Interviewer: The target is a gene transfer agent family protein from the Rhizobium/Agrobacterium group.

Target sequence: MTPPKSLGEVTLPFGDGEYTFNLTWELACSWERDNGRSLFSTFNQMVQARAAMLIDIRSILHLGLVGGGMTPIEATSKVKTWVENRPIAESMPTVLTVVESFLFGTDKDVDTADG

Starting binder: GDDDDESDEEARKRLKKARKRVRKNIPKLAKRLEKAVKILGFPAKQAKQFEATFEELGQRLVSSAKSAEEVLAVEAFKKAIVEWIEELAEAKLQ

This is the structural model for those sequences.
Amino acid sequence: MTPPKSLGEVTLPFGDGEYTFNLTWELACSWERDNGRSLFSTFNQMVQARAAMLIDIRSILHLGLVGGGMTPIEATSKVKTWVENRPIAESMPTVLTVVESFLFGTDKDVDTADG
Amino acid sequence: GDDDDESDEEARKRLKKARKRVRKNIPKLAKRLEKAVKILGFPAKQAKQFEATFEELGQRLVSSAKSAEEVLAVEAFKKAIVEWIEELAEAKLQ
Repeated sequence: MTPPKSLGEVTLPFGDGEYTFNLTWELACSWERDNGRSLFSTFNQMVQARAAMLIDIRSILHLGLVGGGMTPIEATSKVKTWVENRPIAESMPTVLTVVESFLFGTDKDVDTADG
Repeated sequence: GDDDDESDEEARKRLKKARKRVRKNIPKLAKRLEKAVKILGFPAKQAKQFEATFEELGQRLVSSAKSAEEVLAVEAFKKAIVEWIEELAEAKLQ
């Protein structure tokens, strides 16, 4: 399956700096396979219920960093330091933006870039 | 019929007004988000990054929406995100 043409890539504050996140089609599919749940439904439930599973916050940010080019080992270290060892509220703006960029930003980037 | 043209024109005007209003409201929501993330501990430069990204994504969603209901749904969803982050910020202050 070919990944979507659009790029959900976004650079966001995370931990001690700015990092590139790109929750790609393939990584999102892997997330759904590993978790047995729809990413879209999970996102809607998060916003609607104002609640998120800790493991979802961590796994989405990890995959976003890997999709943005970070090695899996480095991404694991980063989420340990800045998600697991920090108040979880600090991760919420970043994780919501990563998922939103994947779900909703795909067609717009193509429209504005190429004309 | 004749009634279809009158109803369609009124619906089109409401869509245009809703779109203009939501485009103006997205930056205001983004500013609220910036303030909330500062309370959560982000420095001013990082809070500005969240504001800019939030606004960019919101304006893209508004531009992609093709009906007044879709435009209003974008606003409601973006507002829900801001309100959640504001709730987290408020809880930290307690």

Designer: Every structure and binding outcome here comes from computation rather than experiment.

Interviewer: True or false: E83->K, in the binder's third helix, would boost predicted affinity.

Designer: False; predicted affinity goes down, so the parent sequence stays. E83 forms a salt bridge with the target's R50, whereas lysine only grazes it. Trading an attraction for a like charge probably explains the loss.

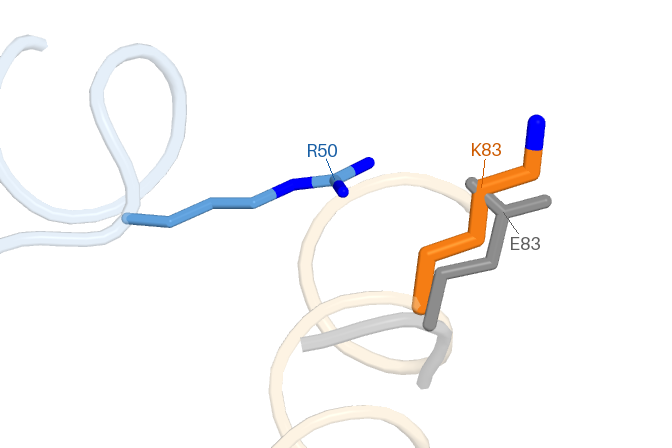
Binder mutation E83->K beside target R50, with the old side chain gray, the new one orange and target residues blue. Throughout, dashed lines are the polar contacts of just the one model drawn; only those that persist from model to model count as bonds in the text.

Interviewer: What happens to binding with E87->D, a turn further along?

Designer: It likely stays put, and the mutation is not kept. Glutamate and aspartate both form a salt bridge with target R50, suggesting that charge matters more here than length.

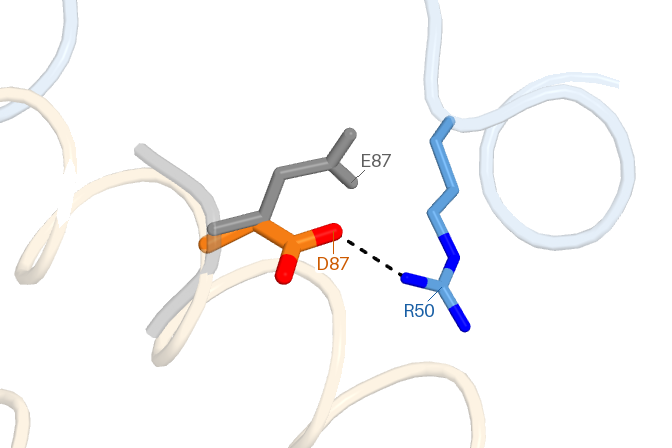
Binder mutation E87->D beside target R50.

Interviewer: How does R60->N, in the second helix, stack up against the parent sequence?

Designer: Ahead in predicted binding, so this becomes the parent sequence. Arginine lies against the target's K108, while asparagine just brushes its G105 and T106. Removing a positive charge near a lysine may help, but such light contacts explain little.

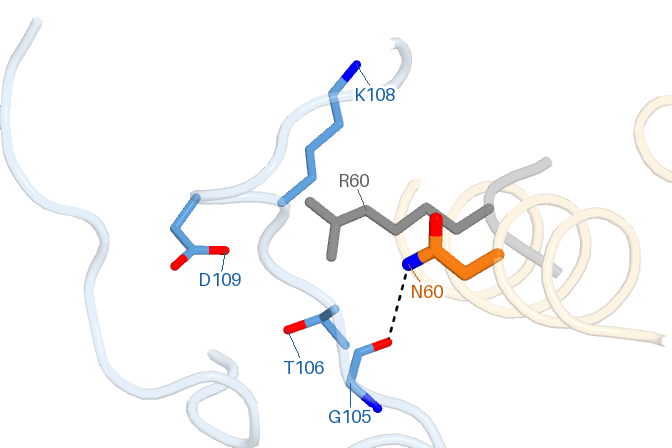
Binder mutation R60->N with target G105, T106, K108 and D109.

Interviewer: Tighter or looser binding after F42->W, in the loop between the first two helices?

Designer: Looser, the prediction says, so F42 stays. Tryptophan keeps phenylalanine's contact with target P13, adds P93 and hydrogen-bonds to the backbone of E90. Elsewhere, binder L40 gains target A89, F50 shifts from target T94 to T97, and L57 loses target E100 and S101. Those shifts may outweigh the local gain.

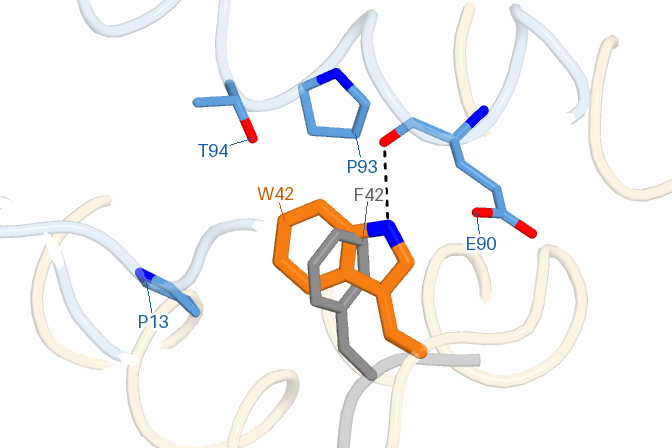
Binder mutation F42->W with target P13, E90, P93 and T94.

Interviewer: Categorise F42->W combined with F50->Q and L61->W, both in the second helix: affinity-enhancing, affinity-reducing or affinity-neutral?

Designer: Strongly affinity-reducing in the prediction, and none is kept. W42 makes the same contacts as before, and W61 touches target F104 just as leucine does. F50 covers the target's L12, P13, P93 and T94; glutamine exchanges that for hydrogen bonds to T97 and the P93 backbone. Uncovering a largely nonpolar patch is a plausible cost, though its share can't be separated out.

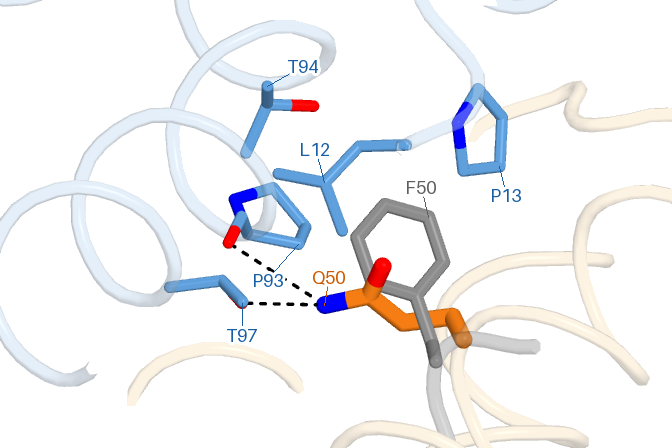
Binder mutation F50->Q with target L12, P13, P93, T94 and T97.

Interviewer: True or false: F50->I and S63->I in the second helix, plus W84->M in the third, would raise predicted affinity.

Designer: False; predicted affinity falls sharply, and the parent sequence stands. Of F50's target partners, isoleucine retains only P13. W84 lies against the target's M46, V47, R50, A51, M92 and L96, while methionine reaches just R50, M92 and L96. Position 63 has no lasting contact either way, and binder L40 loses target P93. Thinner packing at both aromatic sites may be responsible.

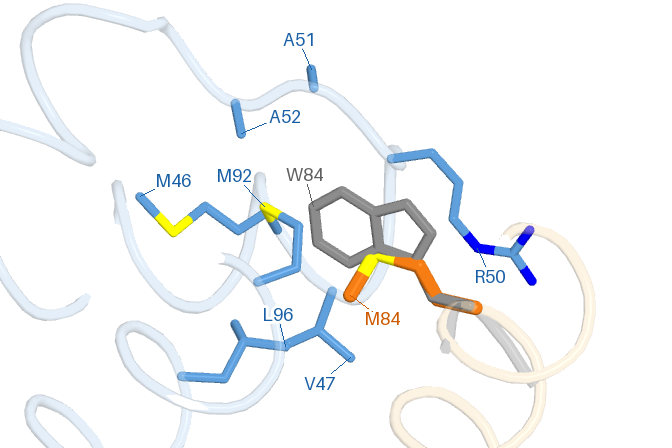
Binder mutation W84->M with target M46, V47, R50, A51, M92 and L96.

Interviewer: What happens to binding with E87->K, in the third helix?

Designer: It likely goes down, so E87 stays. Lysine still lies against target R50, but neighbouring positive charges replace the salt bridge. Since aspartate is tolerated, this position appears to prefer an acid.

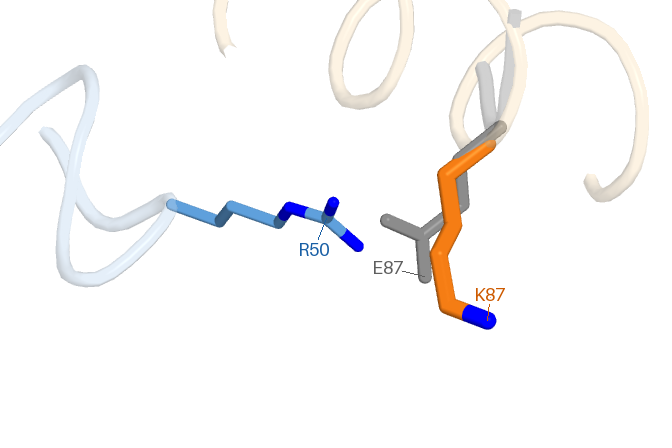
Binder mutation E87->K beside target R50.

Interviewer: How does S63->A in the second helix, with F77->R and W84->F in the third, compare with the parent sequence?

Designer: It comes out ahead in predicted binding, and all three mutations carry forward. A63 touches target K108, where serine has no stable partner. F77 contacts the target's F43, N44 and V47; arginine keeps F43, reaches F104 and forms a salt bridge with E100. F84 gives up target V47 and A51 but holds M46, R50, M92 and L96. Binder F42 and N60 also gain target E90 and D107 respectively, while L57 loses S101. Arginine's long stem and charged tip seem suited to aromatic rings beside an acid, but the credit belongs to the set.

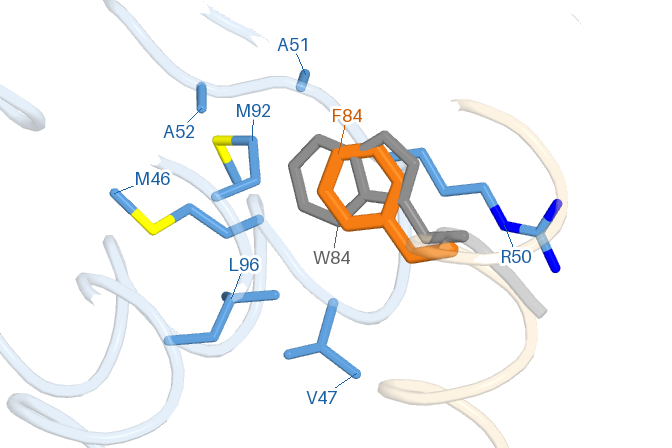
Binder mutation W84->F with target M46, V47, R50, A51, M92 and L96.

Interviewer: Tighter or looser after L88->R, further down the third helix?

Designer: Much looser by prediction, so L88 remains. Leucine rests against the target's A89 and M92, and arginine keeps only A89. Among other shifts, binder F84 loses target L96 as I81 gains it, and L57 and N60 slip off the target's T106 and D107. A charged group probably fits poorly on this nonpolar spot and unsettles the surrounding packing.

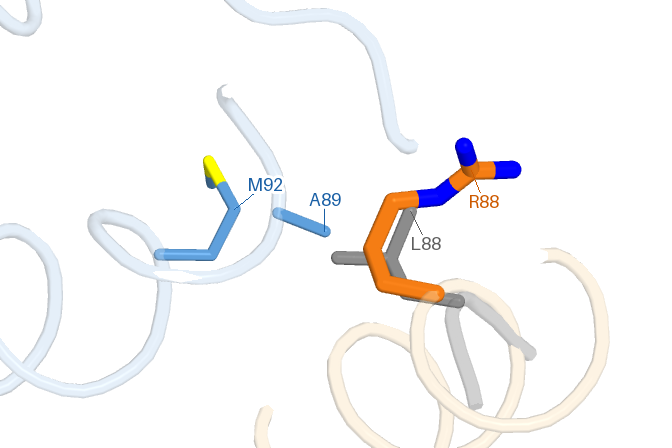
Binder mutation L88->R with target A89 and M92.

Interviewer: How would you categorise L57->A in the second helix with F84->L in the third?

Designer: Affinity-neutral as modelled, and neither is kept. Alanine preserves leucine's contact with target T106, which binder L61 now touches too. L84 retains target R50 but loses M46, M92 and L96. The contacts don't explain why that costs so little.

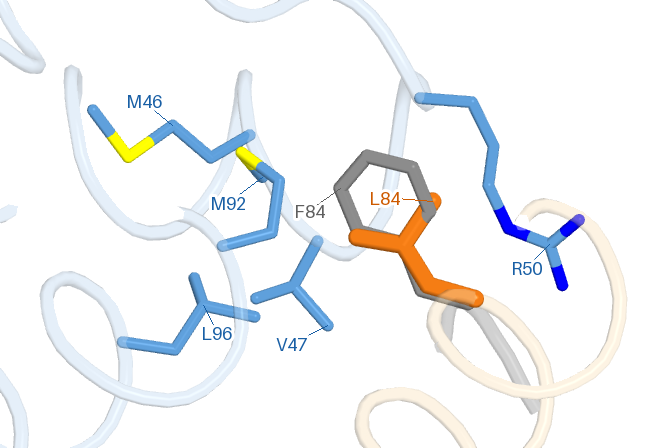
Binder mutation F84->L with target M46, V47, R50, M92 and L96.

Interviewer: True or false: L40->W, A63->N and F84->D, one in each helix, would improve predicted affinity.

Designer: False; predicted affinity drops steeply, and all are discarded. L40 touches the target's A89 and P93, whereas tryptophan lies against P87, A89 and E90. N63 loses target K108. D84 abandons phenylalanine's partners for target V47, and binder E83 loses its salt bridge with R50. A short acid likely suits this greasy patch badly, even with an arginine nearby, though the other mutations may contribute.

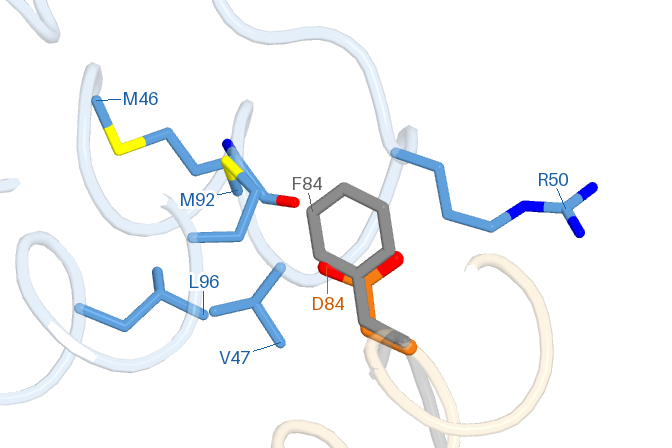
Binder mutation F84->D with target M46, V47, R50, M92 and L96.

Interviewer: What happens with R12->N in the first helix and N60->A in the second?

Designer: Binding likely holds level, so the parent sequence is unchanged. Neither residue at binder position 12 engages the target consistently. N60 here hydrogen-bonds to the backbone of target T106 and touches D107 and K108, while alanine merely contacts T106. Those extra interactions seem dispensable.

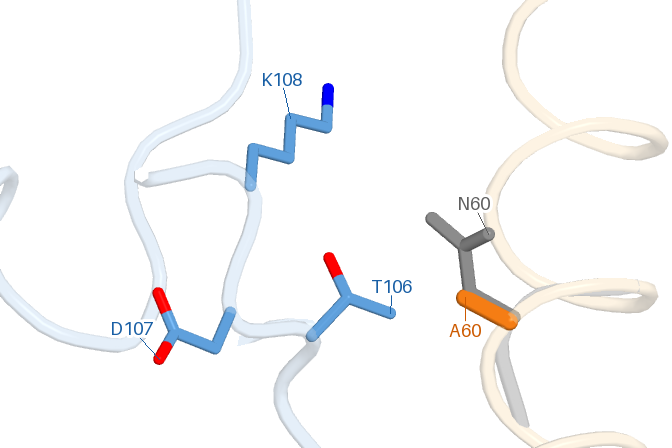
Binder mutation N60->A with target T106, D107 and K108.

Interviewer: How does the reversal N60->R stack up?

Designer: Roughly level in predicted binding, and N60 stays. Arginine touches target T106 without asparagine's hydrogen bond, and binder L57 loses T106. Asparagine's earlier advantage evidently depends on the surrounding sequence, so it offers no general rule against positive charge here.

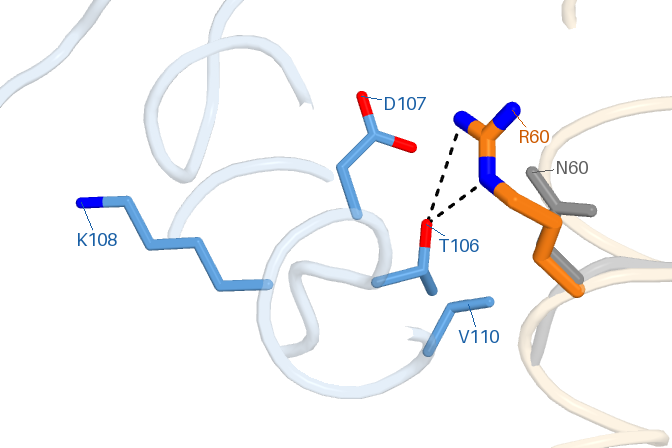
Binder mutation N60->R with target T106, D107, K108 and V110.

Interviewer: Tighter or looser with F42->W in the loop and L61->W in the second helix?

Designer: Tighter, as predicted, and both join the parent sequence. F42 touches the target's P13 and E90; tryptophan spans P13 and P93 and hydrogen-bonds to the E90 backbone. L61 reaches only target F104, but W61 adds E100 and G105, with hydrogen bonds to the F104 and G105 backbone. Binder Q46 gains a hydrogen bond to the target's G17 backbone and F50 gains L12 and T97, although N60 loses D107 and I81 loses V47.

Tryptophan offers a broad ring and a hydrogen-bond donor, which may suit these sites. Yet F42->W alone lowers predicted binding in an earlier parent, and the pair fares badly alongside F50->Q. The benefit may rely on the pairing, on retaining F50 or on the mutations adopted since.

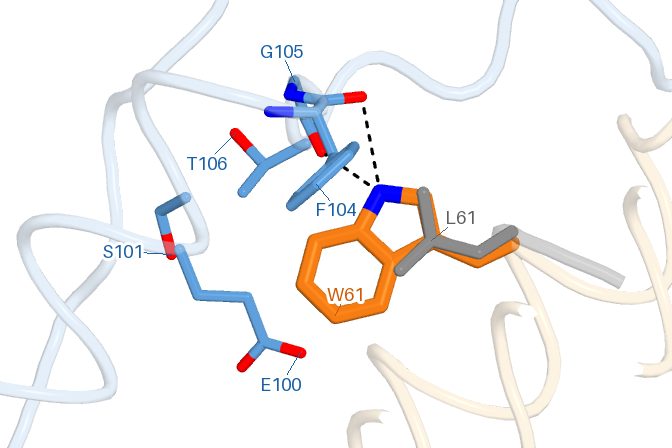
Binder mutation L61->W with target E100, S101, F104, G105 and T106.

Interviewer: Categorise L40->Y, L57->S and F84->Y, in the first, second and third helices respectively.

Designer: Predicted to be heavily affinity-reducing, so none carries forward. Y40 keeps leucine's contact with target A89, S57 lets go of T106, and Y84 holds M46, R50 and M92 but loses L96. Added hydroxyls may be unwelcome where nonpolar side chains sit, but these modest contact changes don't fully explain the drop.

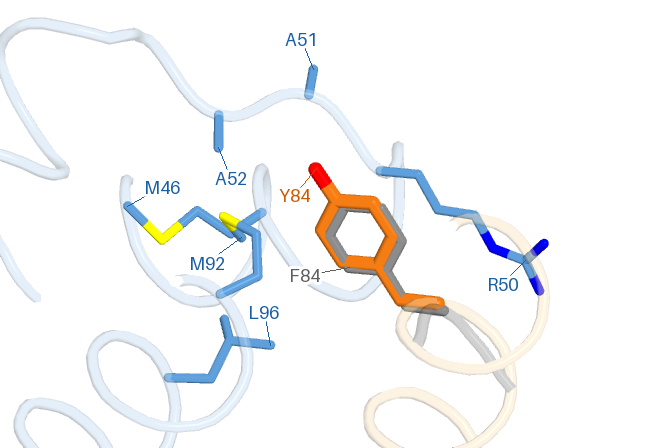
Binder mutation F84->Y with target M46, R50, A51, M92 and L96.

Interviewer: True or false: K78->Y, in the third helix, would strengthen predicted binding.

Designer: False; predicted binding weakens, and K78 stays. Lysine lies against target E100 and forms a salt bridge with it, while tyrosine finds no lasting partner. Binder Q46 also loses its hydrogen bond to target G17, and W61 its packing against G105. The missing charge pair is the simplest explanation.

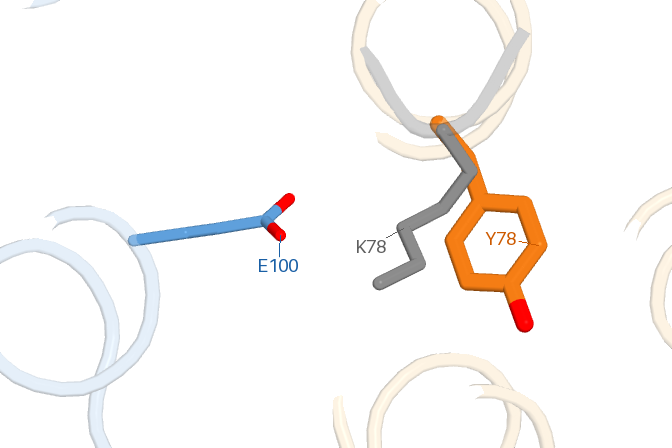
Binder mutation K78->Y beside target E100.

Interviewer: What happens with I81->A and F84->E, both in the third helix?

Designer: Binding likely falls a long way, and neither is kept. In the parent sequence, I81 skims the target's F43, V47, L96 and E100, and F84 rests against M46, R50, M92 and L96. The variant can't be placed reliably, so its contacts are unknown. Shrinking one hydrophobic side chain and charging its neighbour plausibly undermines this patch.

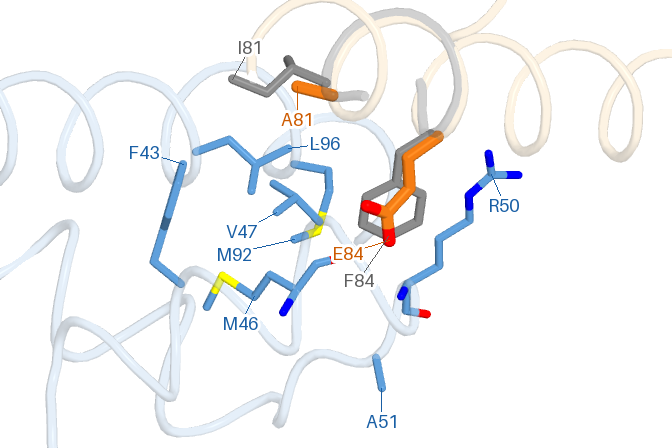
Binder mutations F84->E and I81->A, overlaid on the parent's pose, with target F43, M46, V47, R50, M92 and L96.

Interviewer: Which design comes out best overall?

Designer: The one carrying F42->W, R60->N, L61->W, S63->A, F77->R and W84->F. Its predicted binding is far better than the starting binder's, and its interface is modelled with confidence.

Final binder: GDDDDESDEEARKRLKKARKRVRKNIPKLAKRLEKAVKILGWPAKQAKQFEATFEELGQNWVASAKSAEEVLAVEARKKAIVEFIEELAEAKLQ

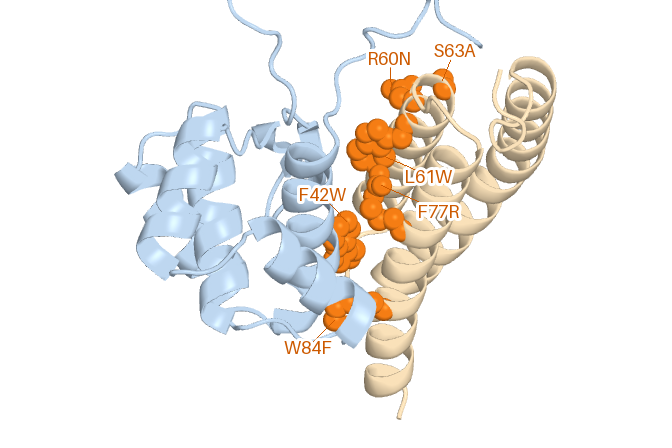
The whole final complex, with the target pale blue, the binder pale orange and side chains that differ from the start as orange spheres.

Interviewer: What does this target want from a binder?

Designer: The predictions favor a hydrophobic centre with matched charges around it. Binder F50 covers the target's L12, P13, P93 and T97, while F84, I85 and L88 gather around its M92. Position 84 accommodates phenylalanine or tryptophan, and leucine in one pairing. Tryptophans at binder positions 42 and 61 are favored together in the final background, where they combine packing with hydrogen bonds to the target's backbone.

For charge, the predictions favor acids at binder positions 83 and 87, facing target R50, and lysine at 78, facing target E100, with R77 joining it as part of a favorable set. Position 60 looks tolerant in the later designs.

They disfavor lysine at 83 or 87, arginine at 88 and tyrosine at 78. Designs that replace F50 or put an acid or tyrosine at 84 also fare much worse, though always alongside other mutations.